User: The target is the eukaryotic small ribosomal subunit protein uS8: MVRMNVLAAALRCICNAEKRCKRQVLIRPCSKVTIKFLMVMIKHGYIGEFEVVDDHRGGKIIVNLNGRLNKCGVISPRFDVPINDMEKWTSNLLPSRQFGYVVLTTSGGIMDHEEARRKHVGGKILGFFF

The starting antibody Fv is: VH: QVQLQQSGPELVRPGASVKMSCKASGYISTSIFFHWVKQRPGQALEWIGMIDNLFDFITLNQKFRGKATLNVDKSSNTAYMQLSSLTSEDSAVYYCARRRGSIAYWGQGTTLTVSS VL: DIQMTQSPASLSASVGETVTITCRASENIKDNLTWYQQKQGKSPQLLVYNANNLLEGVPSRFSGSGSGTQFSLKINSLQPEDFGGYFCQHTYRVPWTFGGGTKLEVK

The predicted pose of the binder on its target:
Amino acid sequence: MVRMNVLAAALRCICNAEKRCKRQVLIRPCSKVTIKFLMVMIKHGYIGEFEVVDDHRGGKIIVNLNGRLNKCGVISPRFDVPINDMEKWTSNLLPSRQFGYVVLTTSGGIMDHEEARRKHVGGKILGFFF
Amino acid sequence: QVQLQQSGPELVRPGASVKMSCKASGYISTSIFFHWVKQRPGQALEWIGMIDNLFDFITLNQKFRGKATLNVDKSSNTAYMQLSSLTSEDSAVYYCARRRGSIAYWGQGTTLTVSS
Amino acid sequence: DIQMTQSPASLSASVGETVTITCRASENIKDNLTWYQQKQGKSPQLLVYNANNLLEGVPSRFSGSGSGTQFSLKINSLQPEDFGGYFCQHTYRVPWTFGGGTKLEVK
């Protein structure tokens, strides 16, 4: 069992809160990678917007939930995903071609697999949501 | 408590561009998104899009791609929206809004008149 | 896009009457619906969030109900200040669309 990282803990909290039909979930600590992952999820409407609170420690994120998210998770380690392997990862992680997203860290930033395809970039896998 | 002050009314000619602003005050770091909404007289409101004031992440309604450009100046806590290639269809009141949880706070609106 | 169909488009009523405004979503939005009041020339004011939660400070004569695809805003015992525009908005997924609005006029 690999040590759980900040992003993995955050996505687990979000996923568990959605299963319990909660309207909000508190995430701590706040991290840049976590925020950018959440931005991709908002872009596609899988969560509501979130609030960032400076508590003079690691920070907190309050995420509003809309009941749309079925599952999210981190892939560890962050395997290299060249553009030619993108379809393999999406078909393994997502329930269908039209549902959900794989999230990558690339030279152009953190983005979903559709944006990565449009920009013709590969990267390292972070996780997924659907 | 969030207060949103929008820039004043604009009268412009077709084909021009306009840039309007929305300054947030009374804000603490619990809300990071600015929303923009269009209202034509007698019509339903239309959500234009949103931008965050940490990483400038933009989510835009596809209907407004190529029409609206969103920016934010974090140092002044001011959001900007530019509308290009103006036509009479762009004449409307434009609101900015922010949310805290499920509750939205609205600016006073900026009236845009595009006259030929 | 999710279409929000609001009815009626206009409504005439007297002070003291009870009125109901409805919104229908073209797909299941669960409880992700907000009701606004908008007076002539003013910005929208939130009344109800998450379908049935009344914003603090809004009079208790307002109530929201519904889930899934059918939603209602009810105003008991209308007061003079209640006349104006009303509209719904869903916040389930982008774009966040609005209902066409209801104009509530004094009879």

Where do they meet?

Model: The heavy chain covers a target helix bearing Lys32, Ile35, Lys36, Met39, Ile42 and Lys43, and a strand from Glu49 to Val53. The light chain meets loop residues Arg23, Asn66, Gly67 and Arg68. Binder residues carry H: or L:, target residues have no prefix, and numbering is sequential along each chain. All structures and binding outcomes here are computed, not measured. Each trial builds on the current lead, and its changes are kept only if it does better.

User: Where does H:I32V + H:F55D land relative to the starting design?

Model: Below it, by prediction. H:Phe55 lies against Lys32, Ile35 and Lys36, whereas aspartate keeps only a salt bridge to Lys36. The shorter H:Val32 still meets Phe50 but trades Val52 for Glu51. The charge pair probably cannot repay the lost hydrophobic contact.

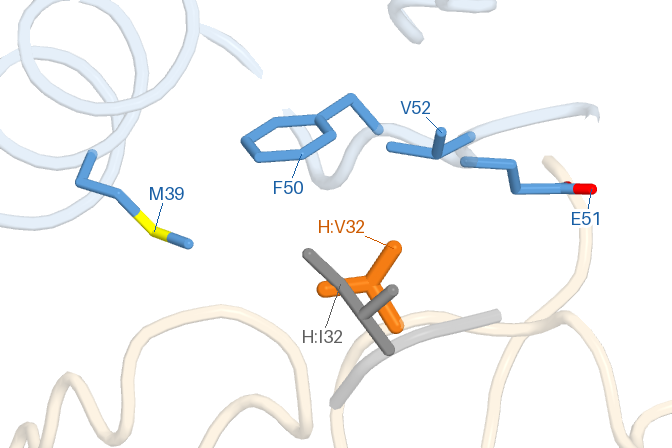
H:I32V near Phe50, Glu51 and Val52, with the old side chain gray, the new one orange and target residues blue. Each close-up shows one of several predicted models, with close polar atoms joined by dashes; a bond that most other predictions lack is treated as absent in the text.

User: Is H:F55Y + L:R93L likely to harm binding?

Model: No, it is predicted to help, and this variant becomes the current lead. H:Tyr55 keeps the ring's contacts with Lys32, Ile35 and Lys36. L:Leu93 still meets Arg68, without placing a positive charge beside it as L:Arg93 does. Relief of that repulsion is a plausible cause, though neither change is tested alone.

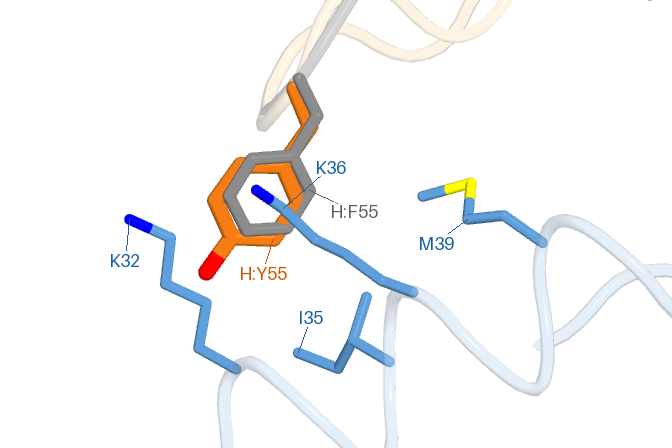
H:F55Y beside Lys32, Ile35, Lys36 and Met39.

User: How does H:L54E + L:D31E affect recognition of the target?

Model: Predicted recognition suffers badly. H:Leu54 touches Ile35 in the current lead and L:Asp31 pairs with Arg23, but neither glutamate holds a lasting contact. H:Tyr55 also slips off Lys32 and Lys36. A charge probably suits the hydrophobic surroundings of H:54 poorly.

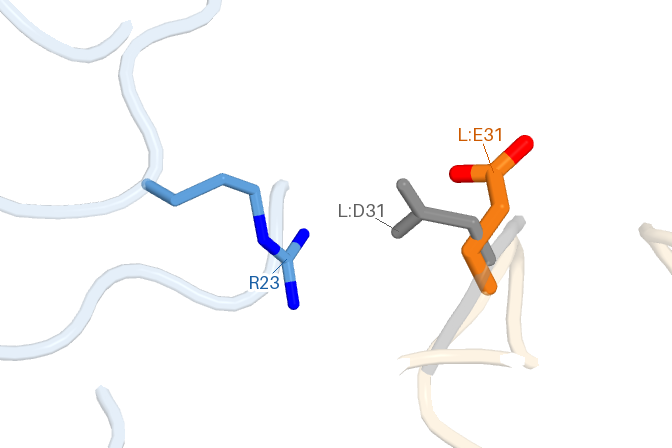
L:D31E and the target's Arg23.

User: Is L:D31E + L:N32H + L:V94Y a stronger or weaker binder than the current lead?

Model: Weaker, as modelled. Here L:Glu31 preserves the Arg23 salt bridge, and L:Tyr94 reaches Ile42 where valine only grazes Lys43. But L:Asn32 hydrogen-bonds to the Asn66 backbone, and histidine merely brushes that loop, which may be the main cost.

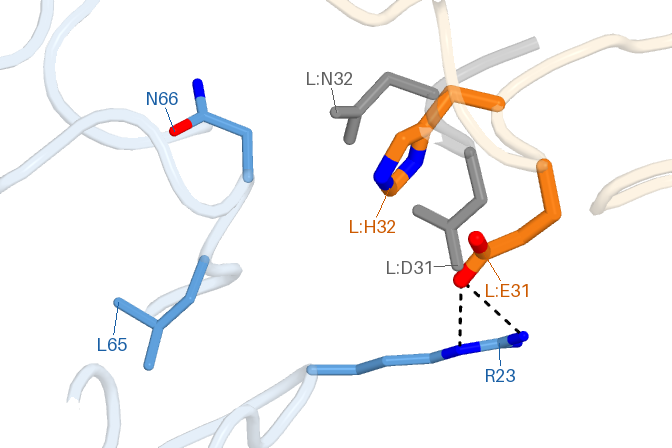
L:N32H and L:D31E near Arg23, Leu65 and Asn66.

User: True or false: with H:I32T + H:Y55H, the binder no longer binds as well as the current lead.

Model: True, it is expected to bind less well. Threonine gives up H:Ile32's hold on Phe50 and Val52, only skimming Phe50. H:His55 leaves Lys32, Ile35 and Lys36 for Met39, and H:Thr30 loses its hydrogen bonds to the strand. Both replacements are smaller and more polar, seemingly a poor match for these surfaces.

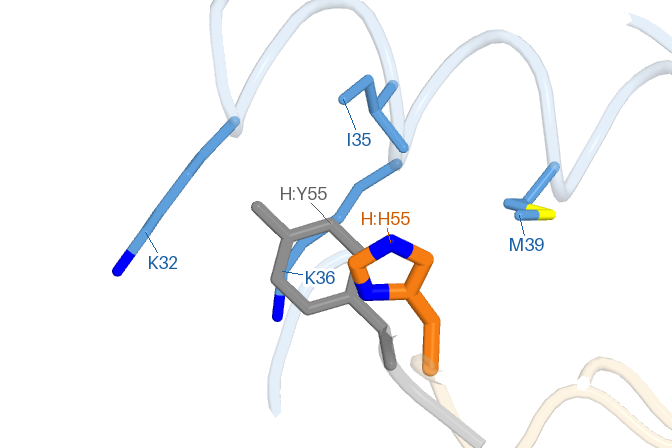
H:Y55H with Lys32, Ile35, Lys36 and Met39.

User: Where does H:F57H + L:K30S land relative to the current lead?

Model: Below it in the predictions. H:His57 retains phenylalanine's contact with Met39 but not with Lys43. L:Lys30 hydrogen-bonds to the Gly67 backbone, and serine, presumably too short, loses touch with the target.

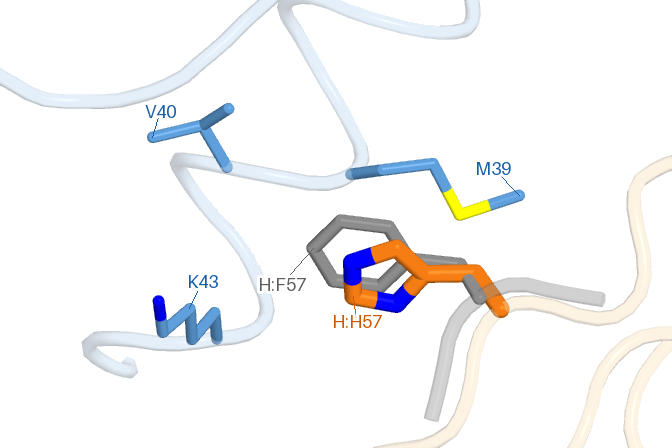
H:F57H near Met39, Val40 and Lys43.

User: Is H:Y55W + L:L93Y likely to harm binding?

Model: Yes, the prediction is unfavorable. L:Tyr93 keeps Arg68 and adds Gly45. H:Trp55 keeps Ile35 but swaps Lys32 and Lys36 for Met39, Phe50 and Val52. Meanwhile H:Ile32 loses Phe50 and H:Thr30 its bond to Glu51, suggesting that the larger ring displaces its neighbors.

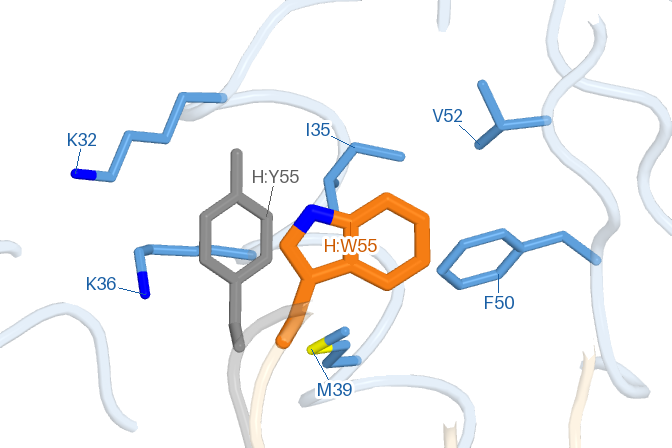
H:Y55W among Lys32, Ile35, Lys36, Met39, Phe50 and Val52.

User: What does H:F33W + H:Y55W do to recognition?

Model: It suffers greatly in the model. H:Phe33 sits between helix and strand, against Met39, Glu49 and Phe50. Tryptophan there gains Ile42 and a hydrogen bond to the Phe50 backbone but loses Met39. H:Trp55 again abandons the lysines, and H:Ile32 loses Val52. The extra bulk may be too much for this junction.

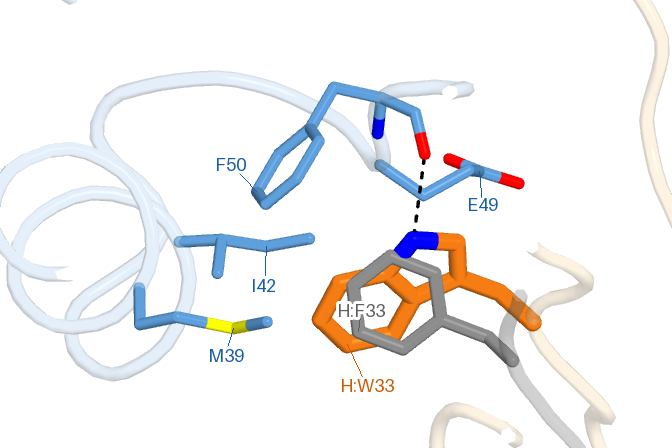
H:F33W with Met39, Ile42, Glu49 and Phe50.

User: Is H:F33Y + L:N32H + L:Y92Q stronger or weaker than the current lead?

Model: Far weaker, by prediction. The changes alter the ring between helix and strand, along with L:Asn32 and L:Tyr92, which both hydrogen-bond to Asn66. The modelled complex is too uncertain for new contacts to be read, so they cannot explain the drop.

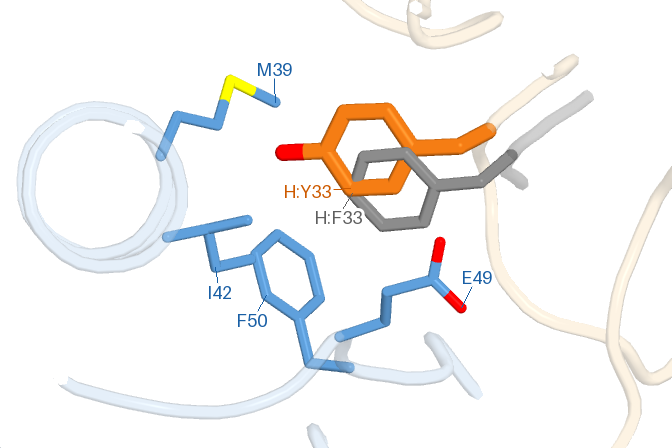
H:F33Y and the target's Met39, Ile42, Glu49 and Phe50.

User: True or false: with H:R100H + H:G101L + L:V94F, binding falls short of the current lead.

Model: False; predicted binding improves, and this becomes the current lead. H:Arg100 hardly reaches Glu51, while histidine rests against it and forms a hydrogen bond. H:Leu101 preserves glycine's backbone bond to Glu51. L:Phe94 finds hydrophobic Ile42, beyond valine's reach. H:His35, H:Arg99 and L:Trp96 also gain contacts with Glu49. The closer fit probably helps, but the credit cannot be divided.

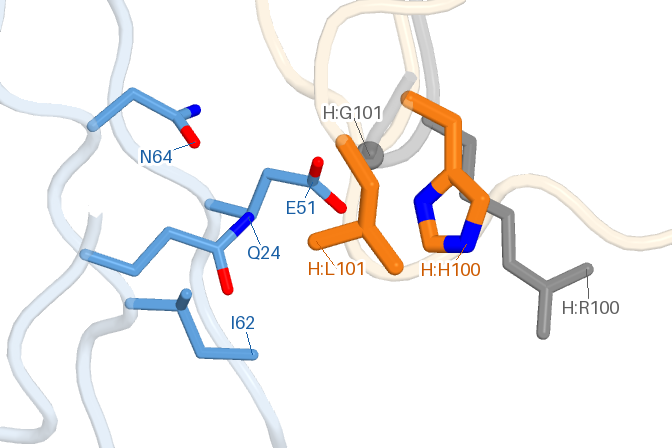
H:G101L and H:R100H near Gln24, Glu51, Ile62 and Asn64.

User: Where does L:N32G + L:Y92W land relative to the current lead?

Model: It is computed to fall below it. Glycine has no side chain to replace L:Asn32's bond to Asn66. L:Trp92 keeps its own backbone bond to Asn66 but leaves Arg68, and L:Lys30 loses its bond to Gly67. The grip on this loop appears to loosen.

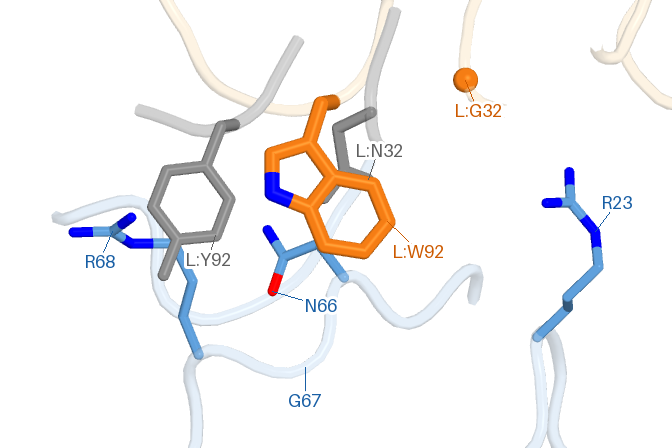
L:Y92W and L:N32G near Arg23, Asn66, Gly67 and Arg68.

User: Is H:Y55F + H:H100R + L:L93D likely to harm binding?

Model: Yes, severely, according to the model, and the binder docks differently. H:Phe55 shifts toward Cys30 and Ser31, and H:Arg100 touches Glu51 without histidine's hydrogen bond. Where leucine skims His44 and Arg68, L:Asp93 pairs with Lys43 and Arg118 but approaches negatively charged Glu115. The first two changes restore starting residues, making aspartate a suspect, though it is not isolated.

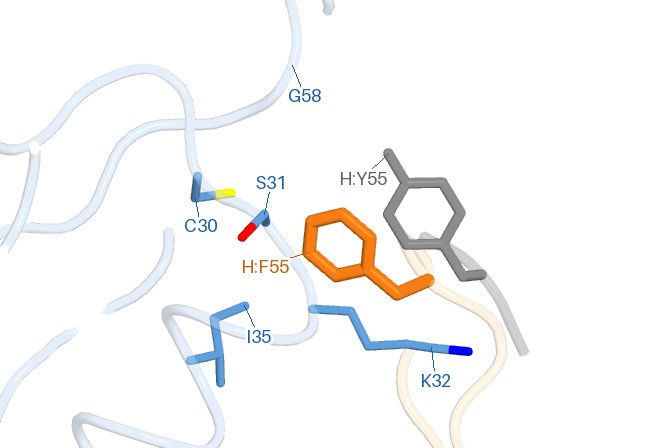
H:Y55F near Cys30, Ser31, Lys32 and Ile35, with the old binder superimposed on the new pose.

User: How does H:F57N + H:H100Y affect recognition?

Model: Predicted recognition looks essentially the same, so the current lead stays. H:Asn57 retains little of the Met39 contact, and H:Tyr100 lies against Glu51 without the hydrogen bond. New contacts from H:Leu101 to Gln24 and L:Phe94 to Gly45 may compensate. Neither H:Phe57 nor histidine's bond seems indispensable.

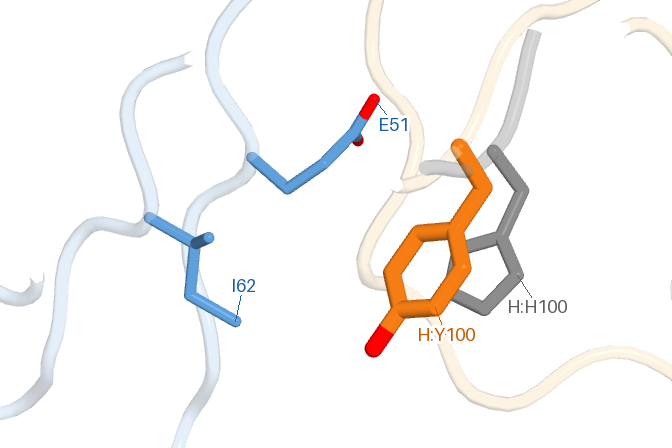
H:H100Y beside Glu51 and Ile62.

User: Is H:T30L + H:F33Y + L:N32T stronger or weaker than the current lead?

Model: Much weaker, as computed. H:Thr30 hydrogen-bonds to Glu51 and, backbone to backbone, to Val52; leucine has no hydroxyl and only grazes Val52. H:Tyr33 keeps Ile42 and Glu49 but loses Met39 and Phe50, perhaps because its hydroxyl fits poorly. L:Thr32 lets go of Asn66. Helix, strand and loop all lose contacts together.

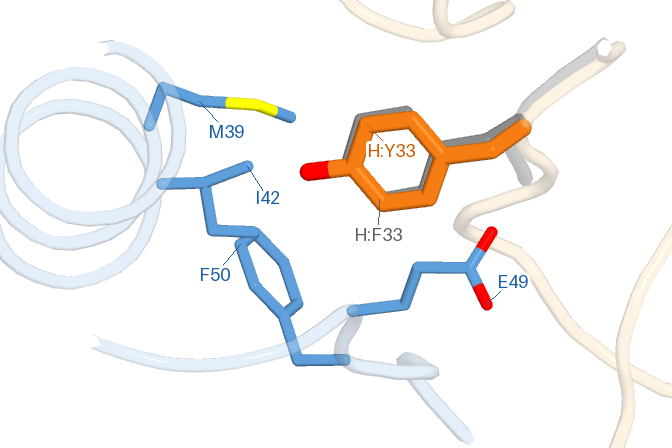
H:F33Y amid Met39, Ile42, Glu49 and Phe50.

User: True or false: with H:D52E + L:Y92P, the binder no longer matches the current lead.

Model: True, predicted binding is weaker. H:Glu52 touches Met39 just as aspartate does. L:Pro92 lies against Asn66 but loses tyrosine's backbone bond to it and the contact with Arg68, perhaps because proline constrains the loop. H:Thr30 also loses Glu51, which H:Tyr27 picks up.

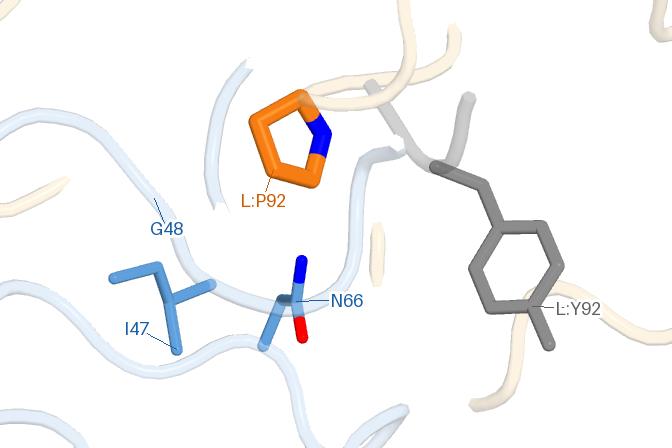
L:Y92P near Ile47, Gly48 and Asn66, with the old binder superimposed on the new pose.

User: Where does H:D52N + H:L101F land relative to the current lead?

Model: Below it, the predictions say. H:Asn52 keeps the Met39 contact. H:Phe101 reaches Gln24 and Ile62 but forfeits the backbone bond to Glu51 that glycine and leucine both make, and H:Thr30 loses Glu51 too. The ring may pull the loop away from the strand.

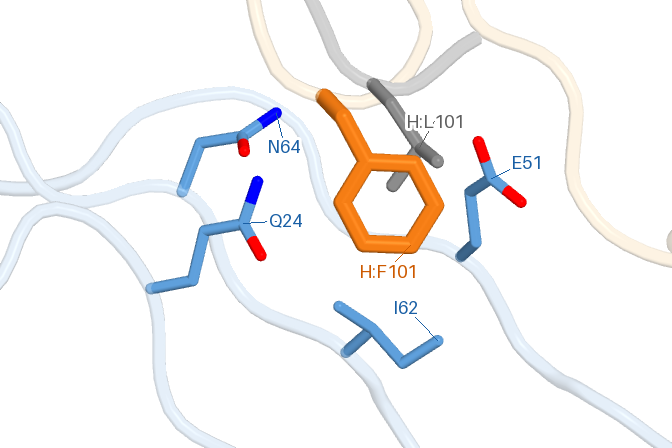
H:L101F with Gln24, Glu51, Ile62 and Asn64.

User: Which design is best overall?

Model: The one carrying H:F55Y + H:R100H + H:G101L + L:R93L + L:V94F. It is predicted to bind far better than the start, with a confidently modelled interface: VH: QVQLQQSGPELVRPGASVKMSCKASGYISTSIFFHWVKQRPGQALEWIGMIDNLYDFITLNQKFRGKATLNVDKSSNTAYMQLSSLTSEDSAVYYCARRHLSIAYWGQGTTLTVSS VL: DIQMTQSPASLSASVGETVTITCRASENIKDNLTWYQQKQGKSPQLLVYNANNLLEGVPSRFSGSGSGTQFSLKINSLQPEDFGGYFCQHTYLFPWTFGGGTKLEVK

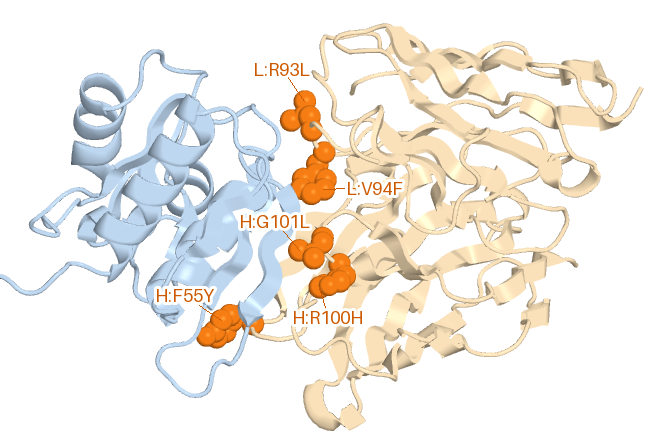
The whole final complex, with the target pale blue, the binder pale orange and side chains that differ from the start as orange spheres.

User: What does this target want from a binder?

Model: Every trial combines changes, so single-position preferences are inferences. Across the helix and adjoining strand, the predictions favor hydrophobic side chains of fitting size: H:Ile32 on Phe50 and Val52, H:Phe33 between Met39 and Phe50, H:Leu54 near Val52, H:Tyr55 along Lys32, Ile35 and Lys36, and L:Phe94 on Ile42.

The strand's glutamates favor polar partners: H:His35 and H:Arg99 for Glu49, and H:Thr30 and the H:101 backbone for Glu51, with histidine or possibly tyrosine at H:100. On the loops, the predictions favor L:Asp31 paired with Arg23, L:Asn32 and L:Tyr92 bonded to Asn66, L:Lys30 reaching Gly67, and uncharged leucine at L:93 near Arg68.

They disfavor designs with acidic residues at H:54 or H:55, larger rings at H:33 or H:55, a charge at L:93, or a replacement for L:Asn32. New contacts that come at the expense of the hydrophobic fit or the backbone hydrogen bonds generally do not pay off in these predictions.